# Cro and an antibody Fv: notes on an interface, residue by residue

Target, the regulatory protein Cro from Gammaproteobacteria (possibly one domain of it): MKISLAEYVDEVGQVKAADAIGVHQTAISKAIRVGRQIFINKLPTGEVKAVEYREFPHSKKQEHQK

Starting binder, an antibody Fv with heavy chain (HC) and light chain (LC): VH: QVQLVQSGAEVKKPGSSVKVSCKASGGDISILAISWVRQAPGQGLEWMGWILSFLGKTNYAQKFQGRVIITADESSNTAYMELNSLKSEDTAVYYCAKDIKYELVPVNDEEYDDQQIWGQGTMVTVSS VL: DIVLTQTPLSLPVSLGDQASISCRSSQSLVDSNGNNKLHWYLQKPGQSPKLLIYKASNRDSGVPDRFSGSGSGTDFTLKISRVEAEDLGVYFCSQTTENSPLTFGAGTKLELK

In silico complex, binder last:
Amino acid sequence: MKISLAEYVDEVGQVKAADAIGVHQTAISKAIRVGRQIFINKLPTGEVKAVEYREFPHSKKQEHQK
Amino acid sequence: QVQLVQSGAEVKKPGSSVKVSCKASGGDISILAISWVRQAPGQGLEWMGWILSFLGKTNYAQKFQGRVIITADESSNTAYMELNSLKSEDTAVYYCAKDIKYELVPVNDEEYDDQQIWGQGTMVTVSS
Amino acid sequence: DIVLTQTPLSLPVSLGDQASISCRSSQSLVDSNGNNKLHWYLQKPGQSPKLLIYKASNRDSGVPDRFSGSGSGTDFTLKISRVEAEDLGVYFCSQTTENSPLTFGAGTKLELK
């Protein structure tokens, strides 16, 4: 089941969302505030996978430029 | 690393349809941004559209709107491109590729190395 | 649609030569973040295209430093400082600007004299 980060936080709260995704709570609130396009895949087991939709390439590849 | 393996060459008659497959390995098709790009013999590259099945999103180039259908089957880890009402001008090599314009990146995966990957291409020949 | 015009369409060289390929866009490729959304690909004979340069000047992973990209706005250049045999093939520019369909240049064939 796939939902936005904001919808997931509405369901379980920031603390549980941060724990499930494996990031700090402040990263959750910042991501929502700045409009990062993060989506959640909820498995029946309760396991959560989070992915970010963005333009390719991302700025991290620029840091490896020679 | 993700690999994309496409179905074999096809010979088609004008007015028929073709459906090319693109099977992913080393990754989950549902979170790959898969584009379809074609190349007529001796010609340049032409983008046809893309799919991001995780979000239920597709986008088609205006030229192909109404003739192309791009889908994904998560159970077989395979994306498909179907082109209808074939004409001789549709003779080309058809490629699938990940991360041409958009990508999905796992959150909290510091070792994820996103890389643009192309399938090997599928020759479709349309002849009367 | 944004038109990308490459020159030359054919570039005969000797190994060890410098090579320079131009890509001109029908409109600016600068995005809202100041990035030039112009990319370069190499397609070797019988192979799929492979990304070389992204955002005008950034080499993709594993691309030798003899490849360099430059330019901004509407005029872009790919340079090869010393052509090697493995560099032969067709070079394409492409653009991924926001709210525009992805388009490619017609290609420049780098070939031996």

## The site and the starting contacts

Cro proteins are small DNA-binding repressors. Every structure and every binding outcome below was computed, and none was measured, so whether any of these designs really binds is unknown. Binder residues carry the prefix HC or LC and are numbered sequentially along each chain, not by an antibody scheme; residues without a prefix belong to Cro.

The modelled site centred on a Cro strand, Ala50 to Glu55, and the loop after it, Phe56 to Lys60, with Lys2, Phe39 and Asn41 alongside. In CDR-H2, HC Phe54 touched Lys2, Phe39, Asn41 and Val51, while HC Leu55 touched Phe39 and Tyr53. CDR-H3 ran along the strand: HC Glu103 formed a salt bridge with Arg54, and HC Val107 met Ile38, Ala50 and Val51. On the light chain, LC Lys37 paired with Glu55 and LC Tyr54 rested on Pro57.

## CDR-H1, CDR-H2 and the middle of CDR-H3

For binding to Cro, HC Ser30Gly/Phe54Leu/Tyr102Leu was predicted to be detrimental, and the starting design remained the running best. HC Ser30 had made only a slight contact with Lys2, and HC Gly30 made none. HC Leu54 kept Asn41 but lost Lys2, Phe39 and Val51, while HC Leu102 still reached Tyr53 and Glu55. The salt bridge from HC Glu103 to Arg54 also disappeared. Replacing an aromatic ring with a smaller side chain at HC 54 probably cost contact area, though the three replacements were not separated.

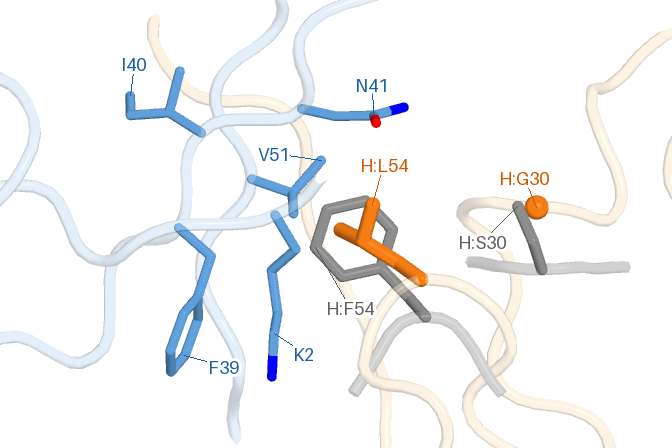
Close-up of HC Phe54Leu and HC Ser30Gly near Lys2, Phe39, Asn41 and Val51, with the old side chains gray, the new ones orange and the target's residues blue. The close-ups each come from a single predicted structure, whose polar contacts are dashed; the text goes by what most predictions agree on, which may be fewer bonds.

Our calculations indicated that HC Leu104Val/Asn108Asp with LC Asn35His was neutral toward complex formation with the target, and it was not carried forward. HC Val104 kept its predecessor's contacts with Val51 and Tyr53. HC Asp108 lost a hydrogen bond to the backbone of Gly22 and its contact with Val23; LC 35 touched nothing before or after. The modelled pose moved, bringing HC Asp28 into a salt bridge with Lys2 while HC Leu55 left Phe39. Gains and losses may simply have offset each other.

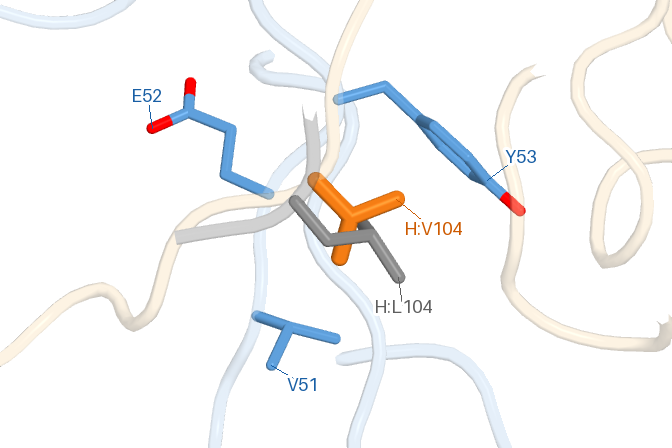
Close-up of HC Leu104Val beside Val51, Glu52 and Tyr53.

If the binder underwent HC Leu55Tyr, its complex with the target was predicted to form far less readily, so the running best did not change. HC Leu55 had lain against Phe39 and Tyr53. The model gave no trustworthy placement for the new tyrosine, so its contacts cannot be read. One possible reason is that the added hydroxyl was poorly suited to a spot that a purely nonpolar side chain had filled.

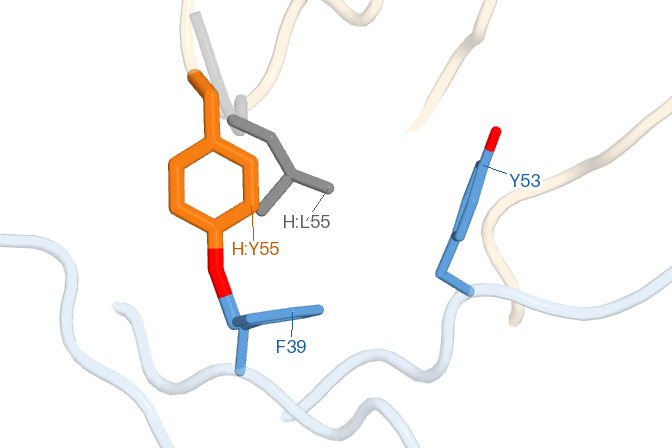
Close-up of HC Leu55Tyr with Phe39 and Tyr53.

## Arg54, Glu55 and Pro57, where the two chains meet

With the running best as the baseline, HC Phe54Ile/Glu103Leu with LC Lys37Tyr lowered predicted affinity for the target and was set aside. HC Ile54 kept only Lys2 of the four residues that the phenylalanine had touched. HC Leu103 retained its backbone-to-backbone hydrogen bond with Arg54 but not the salt bridge, and LC Tyr37 exchanged a salt bridge with Glu55 for a hydrogen bond. The pose also shifted. Losing two charge pairs probably hurt, but the trial cannot divide the cost among its replacements.

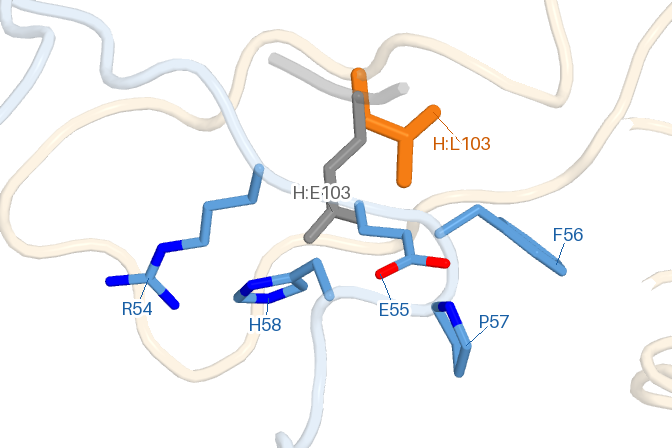
Close-up of HC Glu103Leu around Arg54, Glu55, Phe56, Pro57 and His58.

With HC Trp50Phe/Val107Tyr and LC Lys37Asn, the binder was predicted to hold the target less firmly, and the running best stayed in place. HC Phe50 lost the tryptophan's contact with Tyr53. HC Tyr107 reached further than valine, adding Ile21, Val23 and Arg36 to Ile38, Ala50 and Val51. LC Asn37 was left with only a marginal contact to Glu55, where lysine had formed a salt bridge. That lost charge pair may have outweighed the wider contact at HC 107, though the design does not isolate either effect.

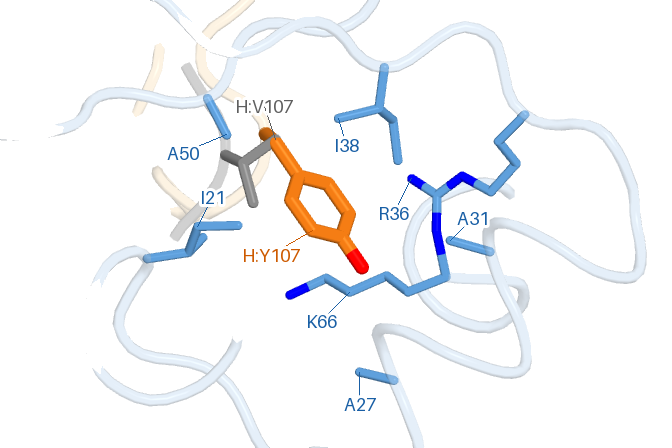
Close-up of HC Val107Tyr among Ile21, Ala27, Ala31, Arg36, Ile38 and Ala50.

Assuming the binder acquired LC Tyr54Ile, the complex with the target was expected to be less stable, and the tyrosine was kept. This framework residue touched Pro57 both before and after. What disappeared lay nearby: HC Asp99 and LC Leu51 both lost Phe56. Isoleucine is smaller and lacks an aromatic ring, so it probably supported this corner less well.

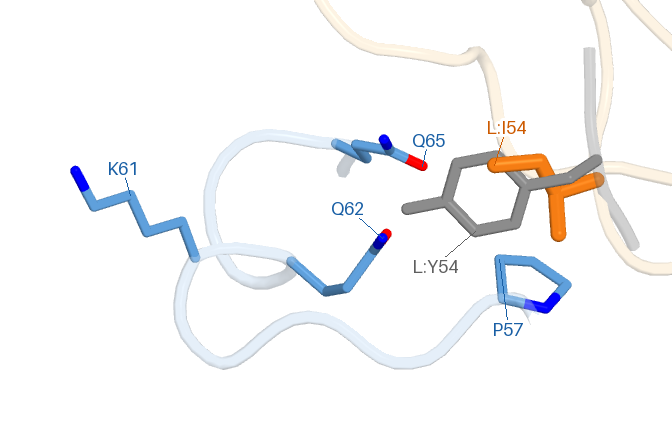
Close-up of LC Tyr54Ile near Pro57, Lys61, Gln62 and Gln65.

## The far end of CDR-H3 and the loops around it

For binding to Cro, HC Val107Trp was predicted to be beneficial, and it became the new running best. Valine had touched Ile38, Ala50 and Val51. Tryptophan kept all three, along with the backbone-to-backbone hydrogen bond to Ala50, and added Leu5, Ile21, Val23, Ala27, Ile28 and Ala31. This was a lone replacement, so the gain belongs to it. A large aromatic side chain probably buried more nonpolar surface in this greasy part of Cro.

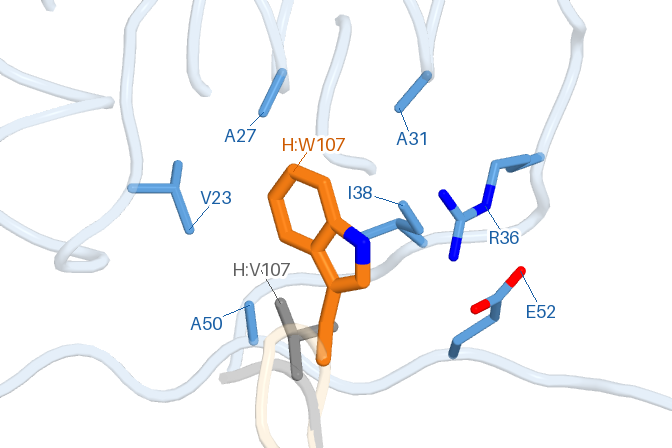
Close-up of HC Val107Trp with Val23, Ala27, Ala31, Arg36, Ile38, Ala50 and Glu52.

Our calculations indicated that HC Leu55Phe/Asp99Tyr/Asp114Ser favored complex formation with the target, and all three replacements were carried forward. The contacts gave a mixed account. HC Phe55 touched Phe39, HC Tyr99 had only a faint contact with Phe56, and HC Ser114 held Arg54 by a hydrogen bond where aspartate had formed a salt bridge. HC Lys98 gained Phe56 and HC Ile100 gained Pro57, but HC Glu74 lost its salt bridge with Lys2. These changes do not clearly explain the improvement, and no single replacement can be credited from this trial.

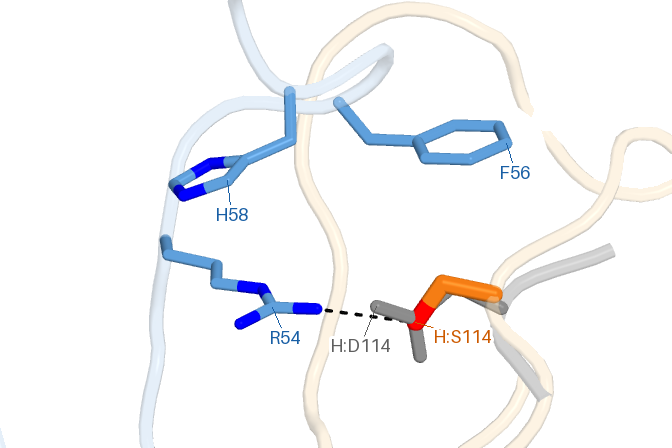
Close-up of HC Asp114Ser beside Arg54, Phe56 and His58.

If the binder underwent HC Glu110Pro, its complex with the target was predicted to form as readily as before, and the glutamate was retained. Neither residue made a steady contact with Cro, which probably explains why so marked a change in side chain mattered so little.

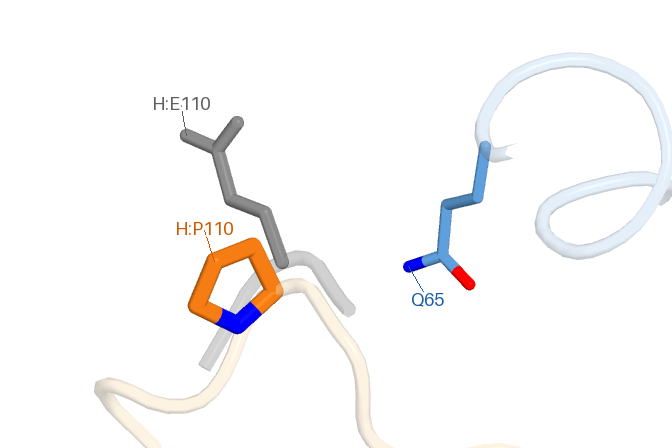
Close-up of HC Glu110Pro, with Gln65 drawn from the target.

With the running best as the baseline, HC Ser30Glu with LC Thr96Ser/Thr97Leu raised predicted affinity for the target, and the set became the new running best. HC Ser30 had made no steady contact; HC Glu30 formed a salt bridge with Lys2 and a hydrogen bond to Asn41. Neither light-chain position touched Cro before or after. The new pairing of opposite charges is the likeliest source of the gain, although the replacements were not tested apart.

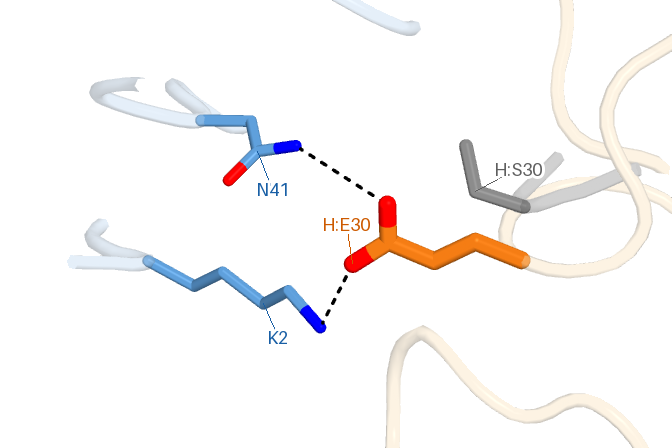
Close-up of HC Ser30Glu with Lys2 and Asn41.

## CDR-H3 and CDR-H2 around Arg54, Tyr53 and Phe56

With HC Glu103Trp, the binder was predicted to hold the target far less firmly, and the running best was unchanged. Tryptophan still touched Arg54 and Phe56, added Glu55 and kept the backbone-to-backbone hydrogen bond to Arg54. The salt bridge with Arg54 was gone, however, and HC Phe55 lost Tyr53. An uncharged side chain cannot replace glutamate's attraction to arginine, which probably accounts for much of the loss.

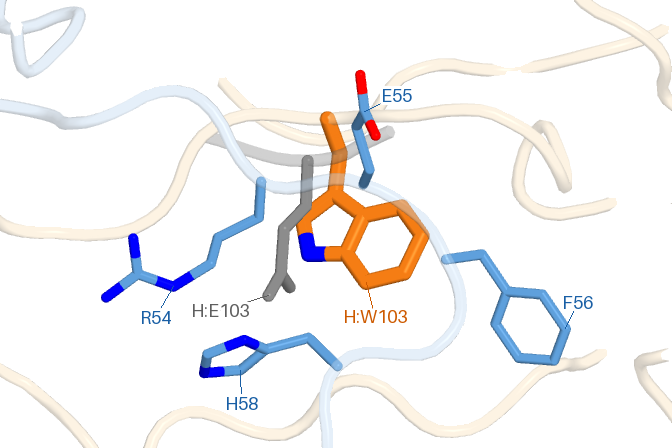
Close-up of HC Glu103Trp near Arg54, Glu55, Phe56 and His58.

Assuming the binder acquired HC Phe55Leu, the complex with the target was expected to be less stable, and phenylalanine stayed. Leucine touched the same two residues, Phe39 and Tyr53. HC Lys57 gained Tyr53, while HC Glu30 lost its hydrogen bond to Asn41. With the partners unchanged, the likeliest difference is that leucine offers less surface, and no aromatic ring, to two aromatic neighbors.

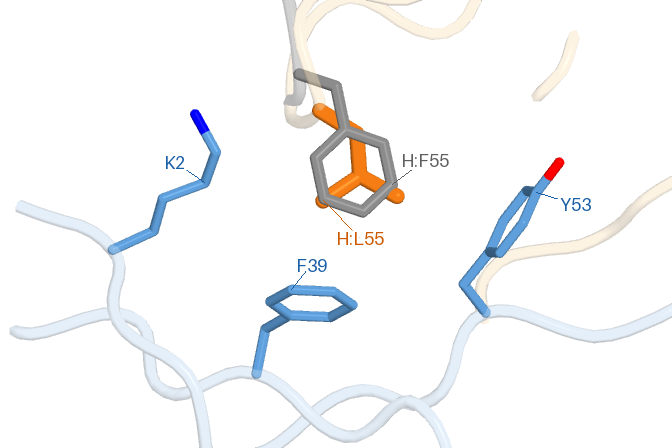
Close-up of HC Phe55Leu with Lys2, Phe39 and Tyr53.

For binding to Cro, HC Phe55Tyr/Lys101Phe with LC Tyr54Phe was predicted to be strongly detrimental, and none of it was kept. HC Tyr55 made only weak contact with Phe39 and Tyr53. HC Phe101 preserved the backbone-to-backbone hydrogen bond to Phe56, and LC Phe54 still met Pro57. HC Ile100 and HC Gln116 both lost Phe56. The weakened contact at HC 55 may have contributed, but the shares of the three replacements remain unknown.

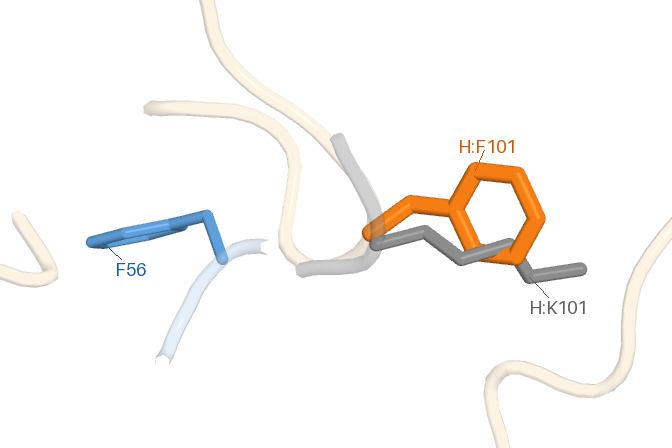
Close-up of HC Lys101Phe beside Phe56.

## Along the length of CDR-H3

Our calculations indicated that HC Pro106Tyr/Asp109Met/Gln116Phe disfavored complex formation with the target, and the running best stood. HC Tyr106 gained firmer contact with Val51 and reached Lys49, HC Met109 lost Val23, and HC Phe116 kept Phe56. Elsewhere, HC Glu30 lost its salt bridge with Lys2, and HC Glu111 came near Glu63, a like charge, while gaining a hydrogen bond to His58. The less favorable charge pattern may be part of the reason; the trial does not show which replacement brought it about.

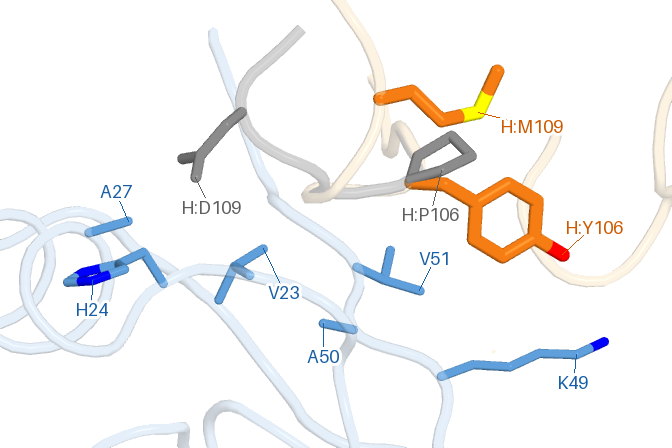
Close-up of HC Pro106Tyr and HC Asp109Met near Val23, His24, Ala27, Lys49, Ala50 and Val51.

If the binder underwent HC Ser53Ile/Phe54Ile/Trp107Tyr, its complex with the target was predicted to form far less readily, and the running best was retained. HC Ile53, like the serine, made no steady contact. HC Ile54 lost Phe39 and Val51. HC Tyr107 kept Ile21, Val23, Ala31, Ile38 and Ala50 but gave up Leu5, Ala27, Ile28, Val51 and Glu52. Smaller side chains at HC 54 and HC 107 probably left nonpolar surface less well covered, though their separate costs are unresolved.

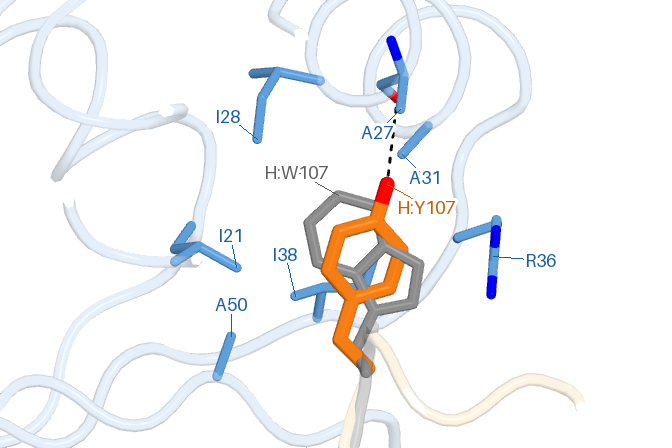
Close-up of HC Trp107Tyr among Ile21, Ala27, Ile28, Ala31, Arg36, Ile38 and Ala50.

With the running best as the baseline, HC Lys101Glu sharply lowered predicted affinity for the target, and lysine stayed. The backbone-to-backbone hydrogen bond to Phe56 survived, but the new side chain placed a negative charge close to Glu55. HC Lys98 lost Phe56, HC Ile100 lost Pro57 and HC Glu103 lost its nonpolar contact with Arg54. Repulsion between like charges is the probable reason.

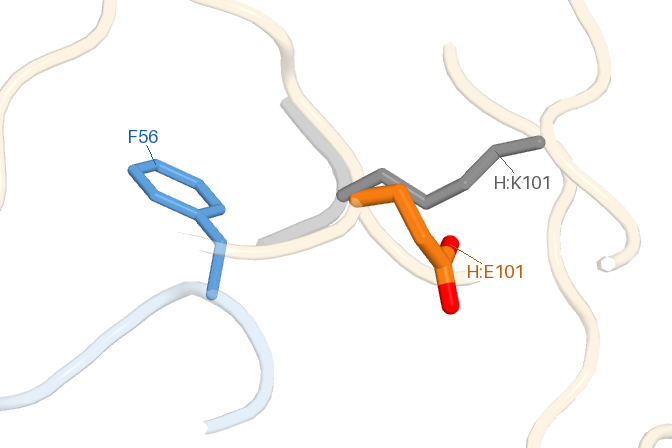
Close-up of HC Lys101Glu beside Phe56.

With HC Lys101Val/Val105His/Ser114Val, the binder was predicted to hold the target far less firmly, and it was not carried forward. Before the change, HC Lys101 and HC Val105 had formed backbone-to-backbone hydrogen bonds with Phe56 and Glu52, HC Val105 had also touched Arg54, and HC Ser114 had touched Phe56. The variant's pose was too uncertain to show what became of these contacts, so the cause stays open.

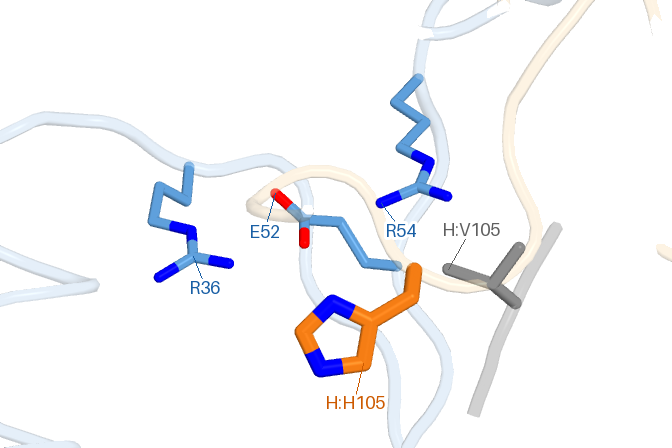
Close-up of HC Val105His, laid onto the earlier design's pose, near Arg36, Glu52 and Arg54.

## The final design

The overall best was the design carrying HC Ser30Glu/Leu55Phe/Asp99Tyr/Val107Trp/Asp114Ser and LC Thr96Ser/Thr97Leu. It was predicted to bind far better than the starting design, with a confidently modelled interface.

Final binder, HC and LC: VH: QVQLVQSGAEVKKPGSSVKVSCKASGGDIEILAISWVRQAPGQGLEWMGWILSFFGKTNYAQKFQGRVIITADESSNTAYMELNSLKSEDTAVYYCAKYIKYELVPWNDEEYDSQQIWGQGTMVTVSS VL: DIVLTQTPLSLPVSLGDQASISCRSSQSLVDSNGNNKLHWYLQKPGQSPKLLIYKASNRDSGVPDRFSGSGSGTDFTLKISRVEAEDLGVYFCSQSLENSPLTFGAGTKLELK

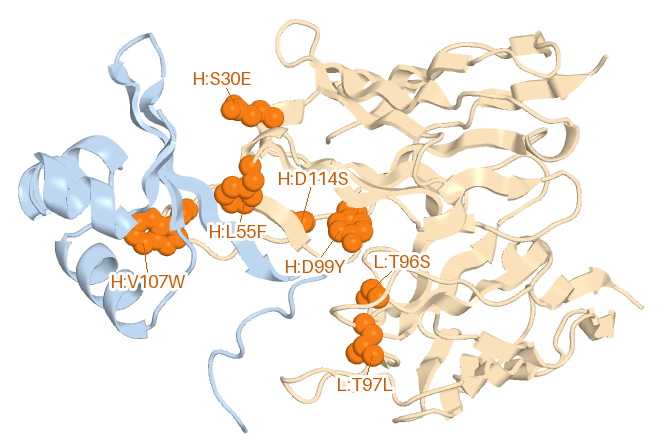
The whole final complex, with the target pale blue, the binder pale orange and the side chains that differ from the start as orange spheres.

## What this target wants from a binder

The predictions favor a large aromatic side chain at HC 107, facing the nonpolar group of Leu5, Ile21, Ala27, Ile28, Ala31 and Ile38. Tryptophan improved on valine by itself; tyrosine appeared only in weaker designs that carried other replacements too.

They also favor nonpolar aromatic residues in CDR-H2. At HC 55, against Phe39 and Tyr53, phenylalanine was preferred to leucine in a direct comparison, while tyrosine fared much worse, alone in place of leucine and in company in place of phenylalanine. At HC 54, phenylalanine covered Lys2, Phe39, Asn41 and Val51 more fully than leucine or isoleucine, but those were never tested alone.

Charge should complement Cro. Glutamate at HC 103 suits Arg54: tryptophan there was strongly unfavorable alone, and leucine appeared in a weaker combination. Glutamate at HC 30 probably helps by pairing with Lys2, though it arrived with two light-chain replacements. Lysine at LC 37 pairs with Glu55, and both combinations that removed it were weaker. Lysine at HC 101 is best kept; glutamate, close to Glu55, was strongly unfavorable by itself, while phenylalanine and valine fell in poor combinations.

At LC 54, beside Pro57, tyrosine was favored over isoleucine; phenylalanine remains unresolved. HC 110, which makes no steady contact, tolerated proline. Above all, the predictions advise against shrinking the aromatic residues at HC 55 and HC 107, adding a hydroxyl at HC 55, removing the negative charge that meets Arg54, or placing a new one beside Glu55.